Side chain changes in a nanobody against a methyltransferase DNA binding domain

The target is a methylated-DNA-[protein]-cysteine S-methyltransferase DNA binding domain-containing protein from the Microgenomates group, and the sequence here may be just one domain of it. The site spans helices and nearby loops, with hydrophobic side chains among lysines and acidic residues.

Target sequence: MKLDKVFEIVSKIPKGKVMTYGQIAKILDTNPRLVGFALHRNKDIEKVPCHRVVKSDGHLATGYAHGGIEKQRDKLEQEGILFAGNRIDLQKSLFS

Starting nanobody: EVQLVESGGGLVQAGGSLRLSCVASGILVRFNTMAWYRQPPGNERDWVATIMHDLGIYADSVKGRFTVSRDNAKNTLYLQMNSLEPEDTATYYCWDYQTDIWGQGTLVTVSS

Backbone model:
């Protein structure tokens, strides 16, 4: 599985929406750990907004490489994502 | 009832073209993430292409030769296959992400 395919999908997630690791993995016929590995290696967060990829339960992953959970949350909130506690409402926010 | 029905397969010479169709019922193609997979004889099913909104994403082996698209009026997903090679010989399947439903497949044979 190629890192570039993960980056291609993630580059199309619009502001105010998220996708999950599991969703991307299923679309590309791979597993969520490989998706996480690919996004951890992302070197261009302006073209590939990896902060818009979250866990399937709506929580943020602890491994967000560009400033951790608090930075990822800040970016998502600036884009209009609403949190209830530490969880995103995926029914409202999921890009599908 | 959700159903996906592939058609358009057949025998074609290397270098030729085919367009596969996947007619959907029970879902609306325009709203769904959908994909094409293929299973070469005696091999595992391989991912070929995905359409998500206006984005087509392709396996490296088909990039530049295959195009996924849809016709919302006909509720149909297409795979345009150009510059076919013998290695493209497989049964091609349509798949819908939201329902996890597969079609029955259509056989493509590319002769050298």
């Amino acid at each position: 599985m190629k890192l570039d395919k993960v980056f291609e999908i993630v580059s199309k997630i619009p502001k105010g929406k998220v996708m999950t690791y599991g969703q991307i993995a299923k679309i590309l016929d791979t597993n969520p750990r490989l998706v996480g590995f690919a996004l951890h290696r992302n070197k261009d967060i302006e073209k590939v907004p990896c902060h818009r990829v979250v866990k399937s339960d709506g929580h943020l992953a602890t491994g967000y490489a560009h400033g951790g959970i608090e930075k990822q949350r800040d970016k998502l909130e600036q884009e209009g994502i609403l949190f209830a506690g530490n969880r995103i409402d995926l029914q409202k926010s999921l890009f599908s | 009832e959700v159903q996906l029905v592939e058609s358009g397969g057949g025998l074609v010479q290397a270098g030729g073209s085919l367009r596969l169709s996947c007619v959907a019922s029970g879902i609306l193609v325009r709203f769904n993430t959908m994909a094409w997979y293929r299973q070469p004889p005696g091999n595992e099913r391989d991912w070929v292409a995905t359409i998500m909104h206006d984005l087509g994403i392709y396996a490296d082996s088909v990039k530049g030769r295959f195009t996924v698209s849809r016709d919302n009026a006909k509720n149909t997903l297409y795979l345009q296959m150009n510059s076919l090679e013998p290695e493209d010989t497989a049964t091609y399947y349509c798949w819908d992400y939201q329902t996890d439903i597969w079609g029955q497949g259509t056989l493509v044979t590319v002769s050298s």

Every structure and binding outcome below is computed, not measured. Numbering is sequential along each chain rather than by an antibody scheme. Each mutant is made from, and compared with, the best nanobody so far, the incumbent.

At the start, the binder's CDR2 lies across target Lys5, Glu8, Ile9, Lys12, Met19 and Phe95. CDR1 and CDR2 both touch target Ile27, CDR3 meets target Gln23 and Lys26, and the framework covers target Leu28 and Asp29.

Swap in Leu55→Gln and the binder ends up weaker in the prediction. This CDR2 leucine rests against target Glu8 and Lys12, presumably on their hydrocarbon stems, which would suit a polar amide less well. The mutant cannot be placed reliably on the target.

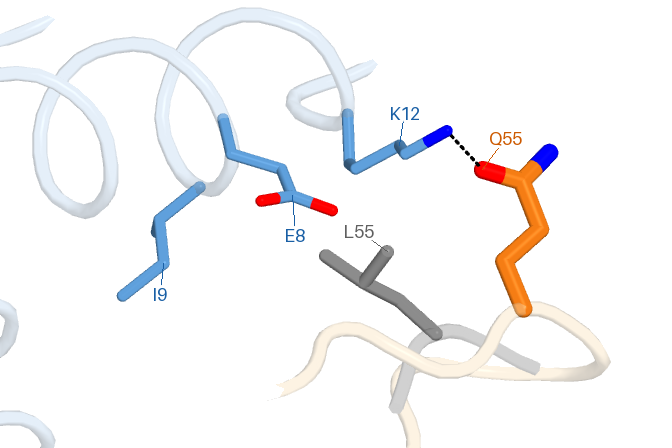
Leu55→Gln beside target Glu8, Ile9 and Lys12, with the old side chain gray, the new one orange and target residues blue. Here and below, any dashes link polar atoms that lie close in one sampled model; the discussion ignores those that don't recur across predictions.

Due to Val29→Ile/His53→Gly/Thr99→Ser, the modelled interaction is undermined. Only His53, in CDR2, has steady contacts to lose: it leans on target Phe95 and hydrogen bonds to the backbone of target Ser96. Removing its ring is the likeliest cause, though the change is not isolated and no trustworthy complex emerges.

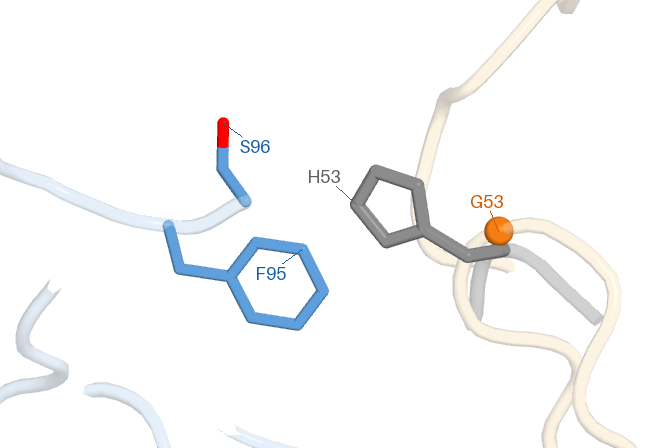
His53→Gly with target Phe95 and Ser96.

For the Leu28→Pro/Thr33→Val/His53→Gly mutant, predicted affinity falls sharply. The histidine goes again, and CDR1 Thr33, which touches target Ile27, loses its hydroxyl. Binder Leu28 has no steady contact, but proline could distort its loop. With the binding mode uncertain, these effects cannot be separated.

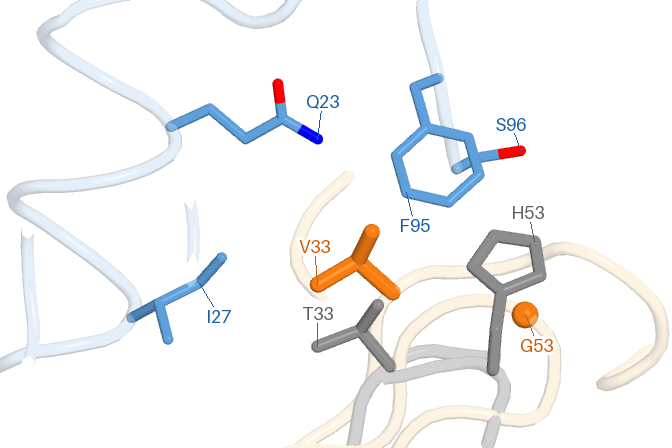
Thr33→Val and His53→Gly with target Gln23, Ile27, Phe95 and Ser96.

Swap in Asn32→Gln/Ile57→Leu/Tyr58→Gln and you get a stronger predicted binder, which becomes the incumbent. In CDR2, Leu57 keeps isoleucine's contacts with target Lys5 and Ile9 and adds Glu8. Position 58 still hydrogen bonds to target Lys5 through its own backbone, while CDR1 position 32 stays out of steady contact. Framework Trp47 gains target Lys2, Lys5 and Asp29, and binder Lys63 no longer sits near the like charge of target Lys5. The framework may be seated better, but no single change can take the credit.

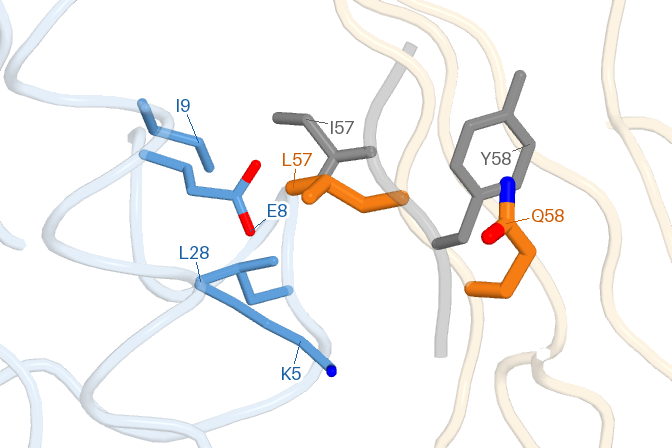
Ile57→Leu and Tyr58→Gln with target Lys5, Glu8, Ile9 and Leu28.

Due to Trp95→Asp/Tyr97→Thr/Asp100→Trp, the computed interaction is badly undermined. All three original CDR3 residues engage target Lys26, the rings by packing and Asp100 by a salt bridge, and Tyr97 also touches target Gln23 and Ile27. Rings along a lysine's stem and an acid at its tip suit it well, so dismantling that arrangement probably explains why no dependable complex appears.

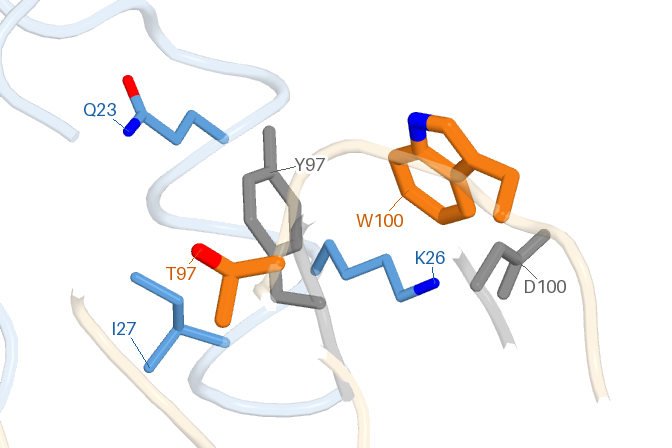
Tyr97→Thr and Asp100→Trp with target Gln23, Lys26 and Ile27.

For Thr50→Leu/Trp95→Tyr/Asp100→Ile, expected affinity drops steeply. CDR2 Thr50 sits against target Ile27 and hydrogen bonds to its backbone, a bond that leucine's side chain cannot make. Target Lys26 is also offered a smaller ring and no acid. Any of these could matter, and the mutant's placement is too uncertain to say which.

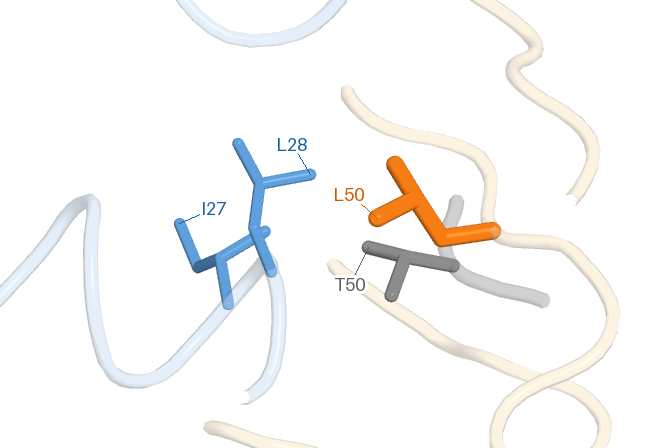
Thr50→Leu with target Ile27 and Leu28.

Swap in Thr33→Asn and the binder is predicted to be much weaker. Asparagine still touches target Ile27, and binder Met52 even gains contact with target Met19, so the contacts do not explain the loss. Threonine's compact, branched shape may matter here.

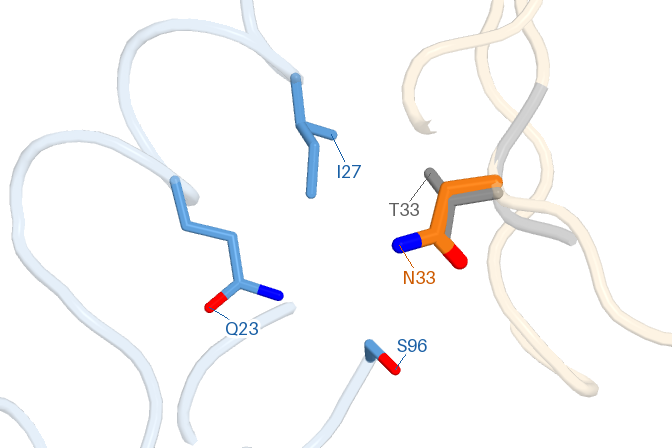
Thr33→Asn with target Gln23, Ile27 and Ser96.

Due to Leu57→Ile/Tyr97→Trp/Gln98→Ser, the modelled interaction suffers heavily, leaving no reliable geometry. Position 57 returns to its starting residue, and CDR3 Gln98 only grazes target Ser96. Tryptophan may be too bulky for tyrosine's place against target Gln23, Lys26 and Ile27, but it is not tested alone.

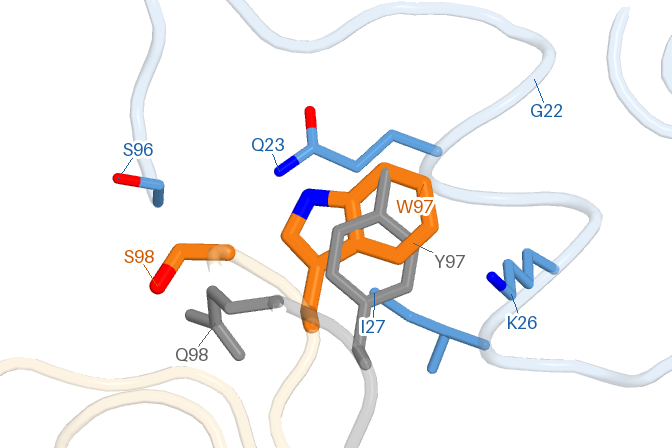
Tyr97→Trp and Gln98→Ser with target Gly22, Gln23, Lys26, Ile27 and Ser96.

For the Leu55→Glu mutant, predicted affinity falls far below the incumbent's. Leucine here covers target Glu8, Ile9 and Lys12. Glutamate might in principle pair with that lysine, but no convincing complex forms. Burying a charge against the isoleucine, next to another acid, probably costs too much.

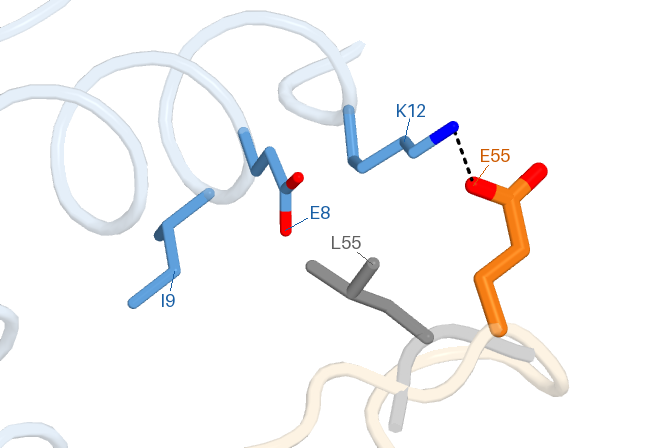
Leu55→Glu with target Glu8, Ile9 and Lys12.

Swap in Leu57→Val and the binder comes out stronger in the model, making this the new incumbent. Valine keeps target Lys5 and trades target Glu8 and Ile9 for Leu28. Framework Tyr37 gains a hydrogen bond to target Asp29, and binder Met52 picks up target Met19. The smaller side chain plausibly lets the neighbouring surfaces settle together.

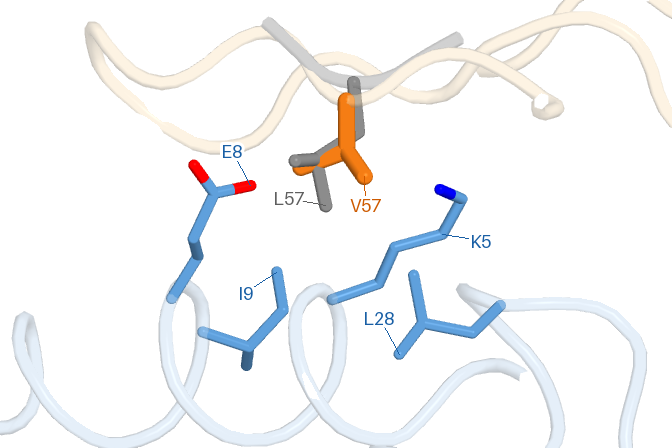
Leu57→Val with target Lys5, Glu8, Ile9 and Leu28.

Due to Thr33→Lys/Val57→Met/Tyr97→Leu, the predicted interaction is severely undermined. Lysine brings a long, charged chain to the position facing target Ile27, methionine adds length by target Lys5 and Leu28, and leucine removes the ring lying on target Gln23, Lys26 and Ile27. Each is a reasonable suspect, and the new contacts cannot be read with confidence.

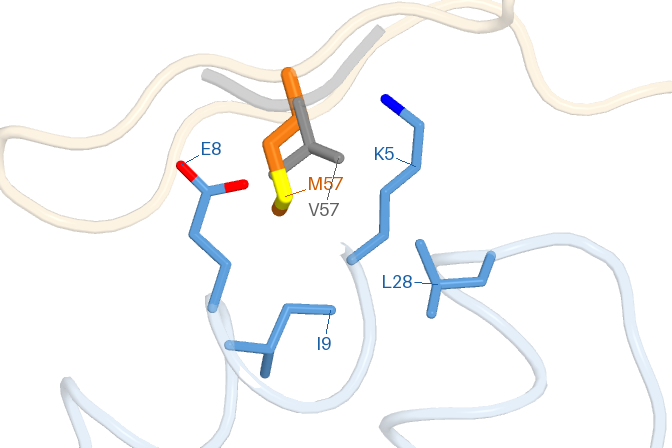
Val57→Met with target Lys5, Glu8, Ile9 and Leu28.

For Asp100→Thr, computed affinity falls a long way. The salt bridge to target Lys26 disappears, and threonine finds no steady partner. Binder Trp47, Val57 and Tyr97 also lose target Lys2, Lys5 and Ile27 respectively, suggesting that this charge pair helps position the whole nanobody.

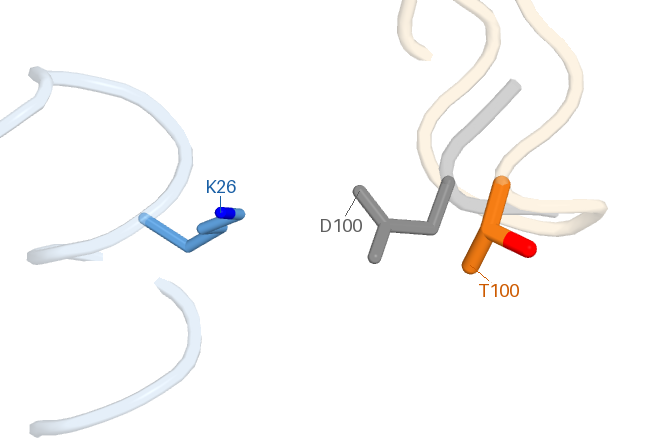
Asp100→Thr with target Lys26.

Swap in Arg30→Glu/Met52→Phe/Val57→Leu and predicted binding ends up about the same, so the incumbent stays. CDR1 position 30 has no steady contact either way. Phe52 keeps methionine's contacts with target Ile9, Met19 and Phe95 and adds Ile27, but binder Thr50 and Tyr97 stop packing against that isoleucine. Leu57 touches target Glu8 and Ile9 instead of Lys5 and Leu28. Gains and losses may cancel.

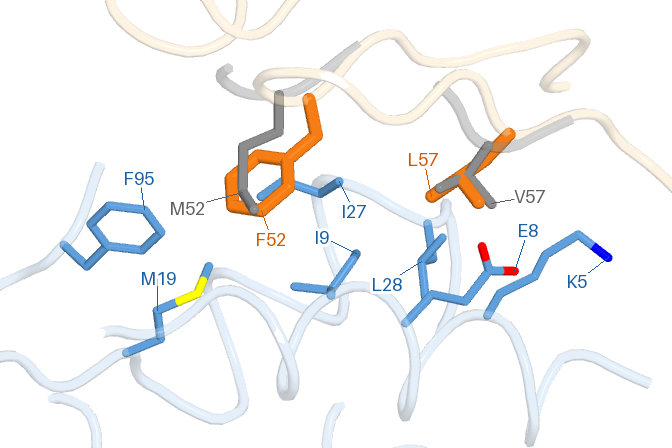
Met52→Phe and Val57→Leu with target Lys5, Glu8, Ile9, Met19, Ile27, Leu28 and Phe95.

Due to Leu28→Ile/Gln32→His/Gln58→Tyr, the modelled interaction is reinforced, and all three changes carry forward. The two CDR1 positions have no steady target contact before or after, and the restored Tyr58 makes the same backbone hydrogen bond to target Lys5. Binder Val57 gains target Ile9, so the benefit may be indirect, since the changed residues' own contacts do not explain it.

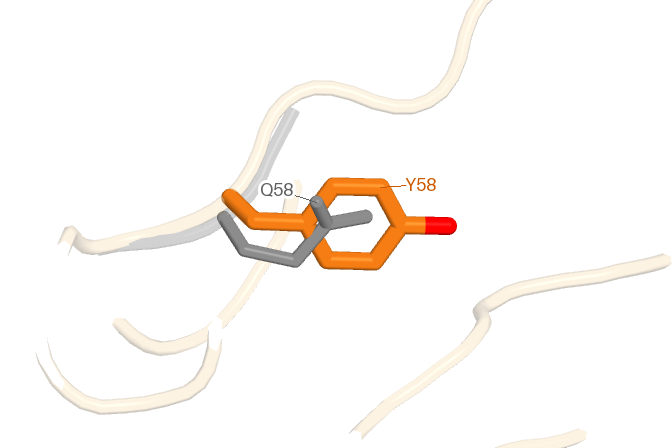
Gln58→Tyr, with no target residue close enough to be drawn.

For Leu55→Gln on this incumbent, expected affinity falls sharply. Leucine lies against target Glu8, Ile9 and Lys12, and glutamine again yields no credible complex. Since both the amide and the acid do poorly, lost hydrophobic packing is a better common explanation than charge alone.

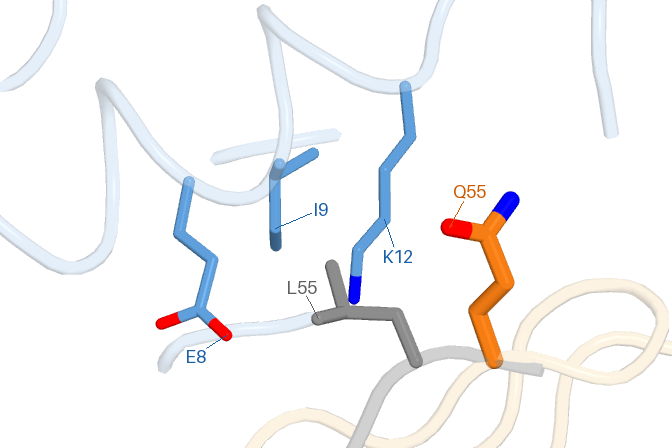
Leu55→Gln with target Glu8, Ile9 and Lys12.

Swap in Met52→Phe/Gly56→Pro/Val57→Ile and the prediction is a weaker binder. Phe52 again reaches target Ile27 while binder Tyr97 loses it. Proline gives up glycine's faint contact with target Glu8 and may constrain CDR2, while Ile57 keeps valine's partners. The cause could lie with any of the three.

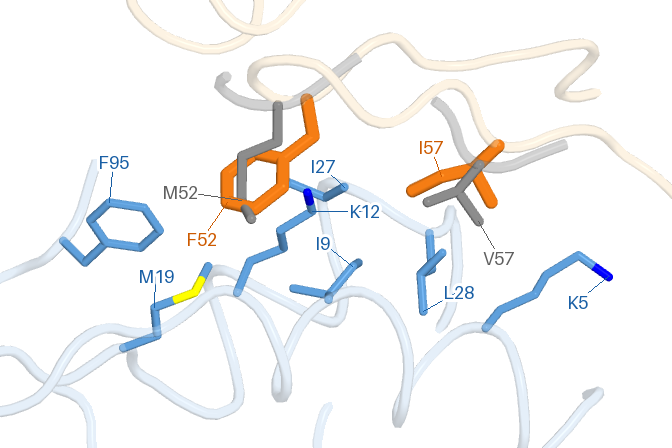
Met52→Phe and Val57→Ile with target Lys5, Ile9, Lys12, Met19, Ile27, Leu28 and Phe95.

Due to Val57→Ile alone, the computed interaction is undermined. Both side chains touch target Lys5, Ile9 and Leu28, but binder Tyr37 loses its hydrogen bond to target Asp29. That bond appears when valine replaces leucine, so one extra carbon may be enough to hold the framework slightly away.

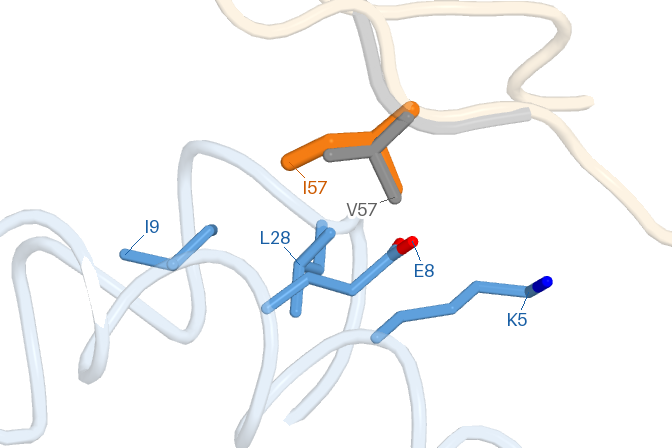
Val57→Ile with target Lys5, Glu8, Ile9 and Leu28.

The best design overall differs from the start by Leu28→Ile/Asn32→His/Ile57→Val. It ranks far above the start in predicted binding, and its interface is modelled with confidence.

Its sequence: EVQLVESGGGLVQAGGSLRLSCVASGIIVRFHTMAWYRQPPGNERDWVATIMHDLGVYADSVKGRFTVSRDNAKNTLYLQMNSLEPEDTATYYCWDYQTDIWGQGTLVTVSS

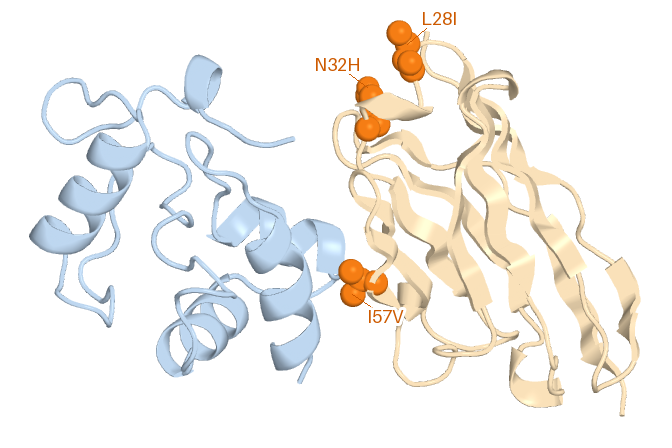
The whole final complex, with the target pale blue, the binder pale orange and side chains that differ from the start as orange spheres.

Against this target, the predictions favor a hydrophobic CDR2 with closely fitted side chains. That means Met52 on target Ile9, Met19 and Phe95, Leu55 on target Glu8, Ile9 and Lys12, and a small Val57 on target Lys5, Ile9 and Leu28. They also favor an acid at binder position 100 for target Lys26, and threonine at 33 beside target Ile27. Single changes support the choices at 33, 55, 57 and 100. The case for binder Thr50 and His53, which hydrogen bond to the target backbone, and for the Trp95 and Tyr97 rings rests on combined changes, and phenylalanine at 52 shows no clear advantage.

Around these, the favored model has binder Trp47 and Tyr37 against target Asp29, the binder's Tyr58 backbone and Asp60 engaging target Lys5, and binder Asp54 paired with target Lys12. The predictions argue against glutamine or glutamate at 55, anything larger than valine at 57, asparagine at 33, and giving up the salt bridge at 100.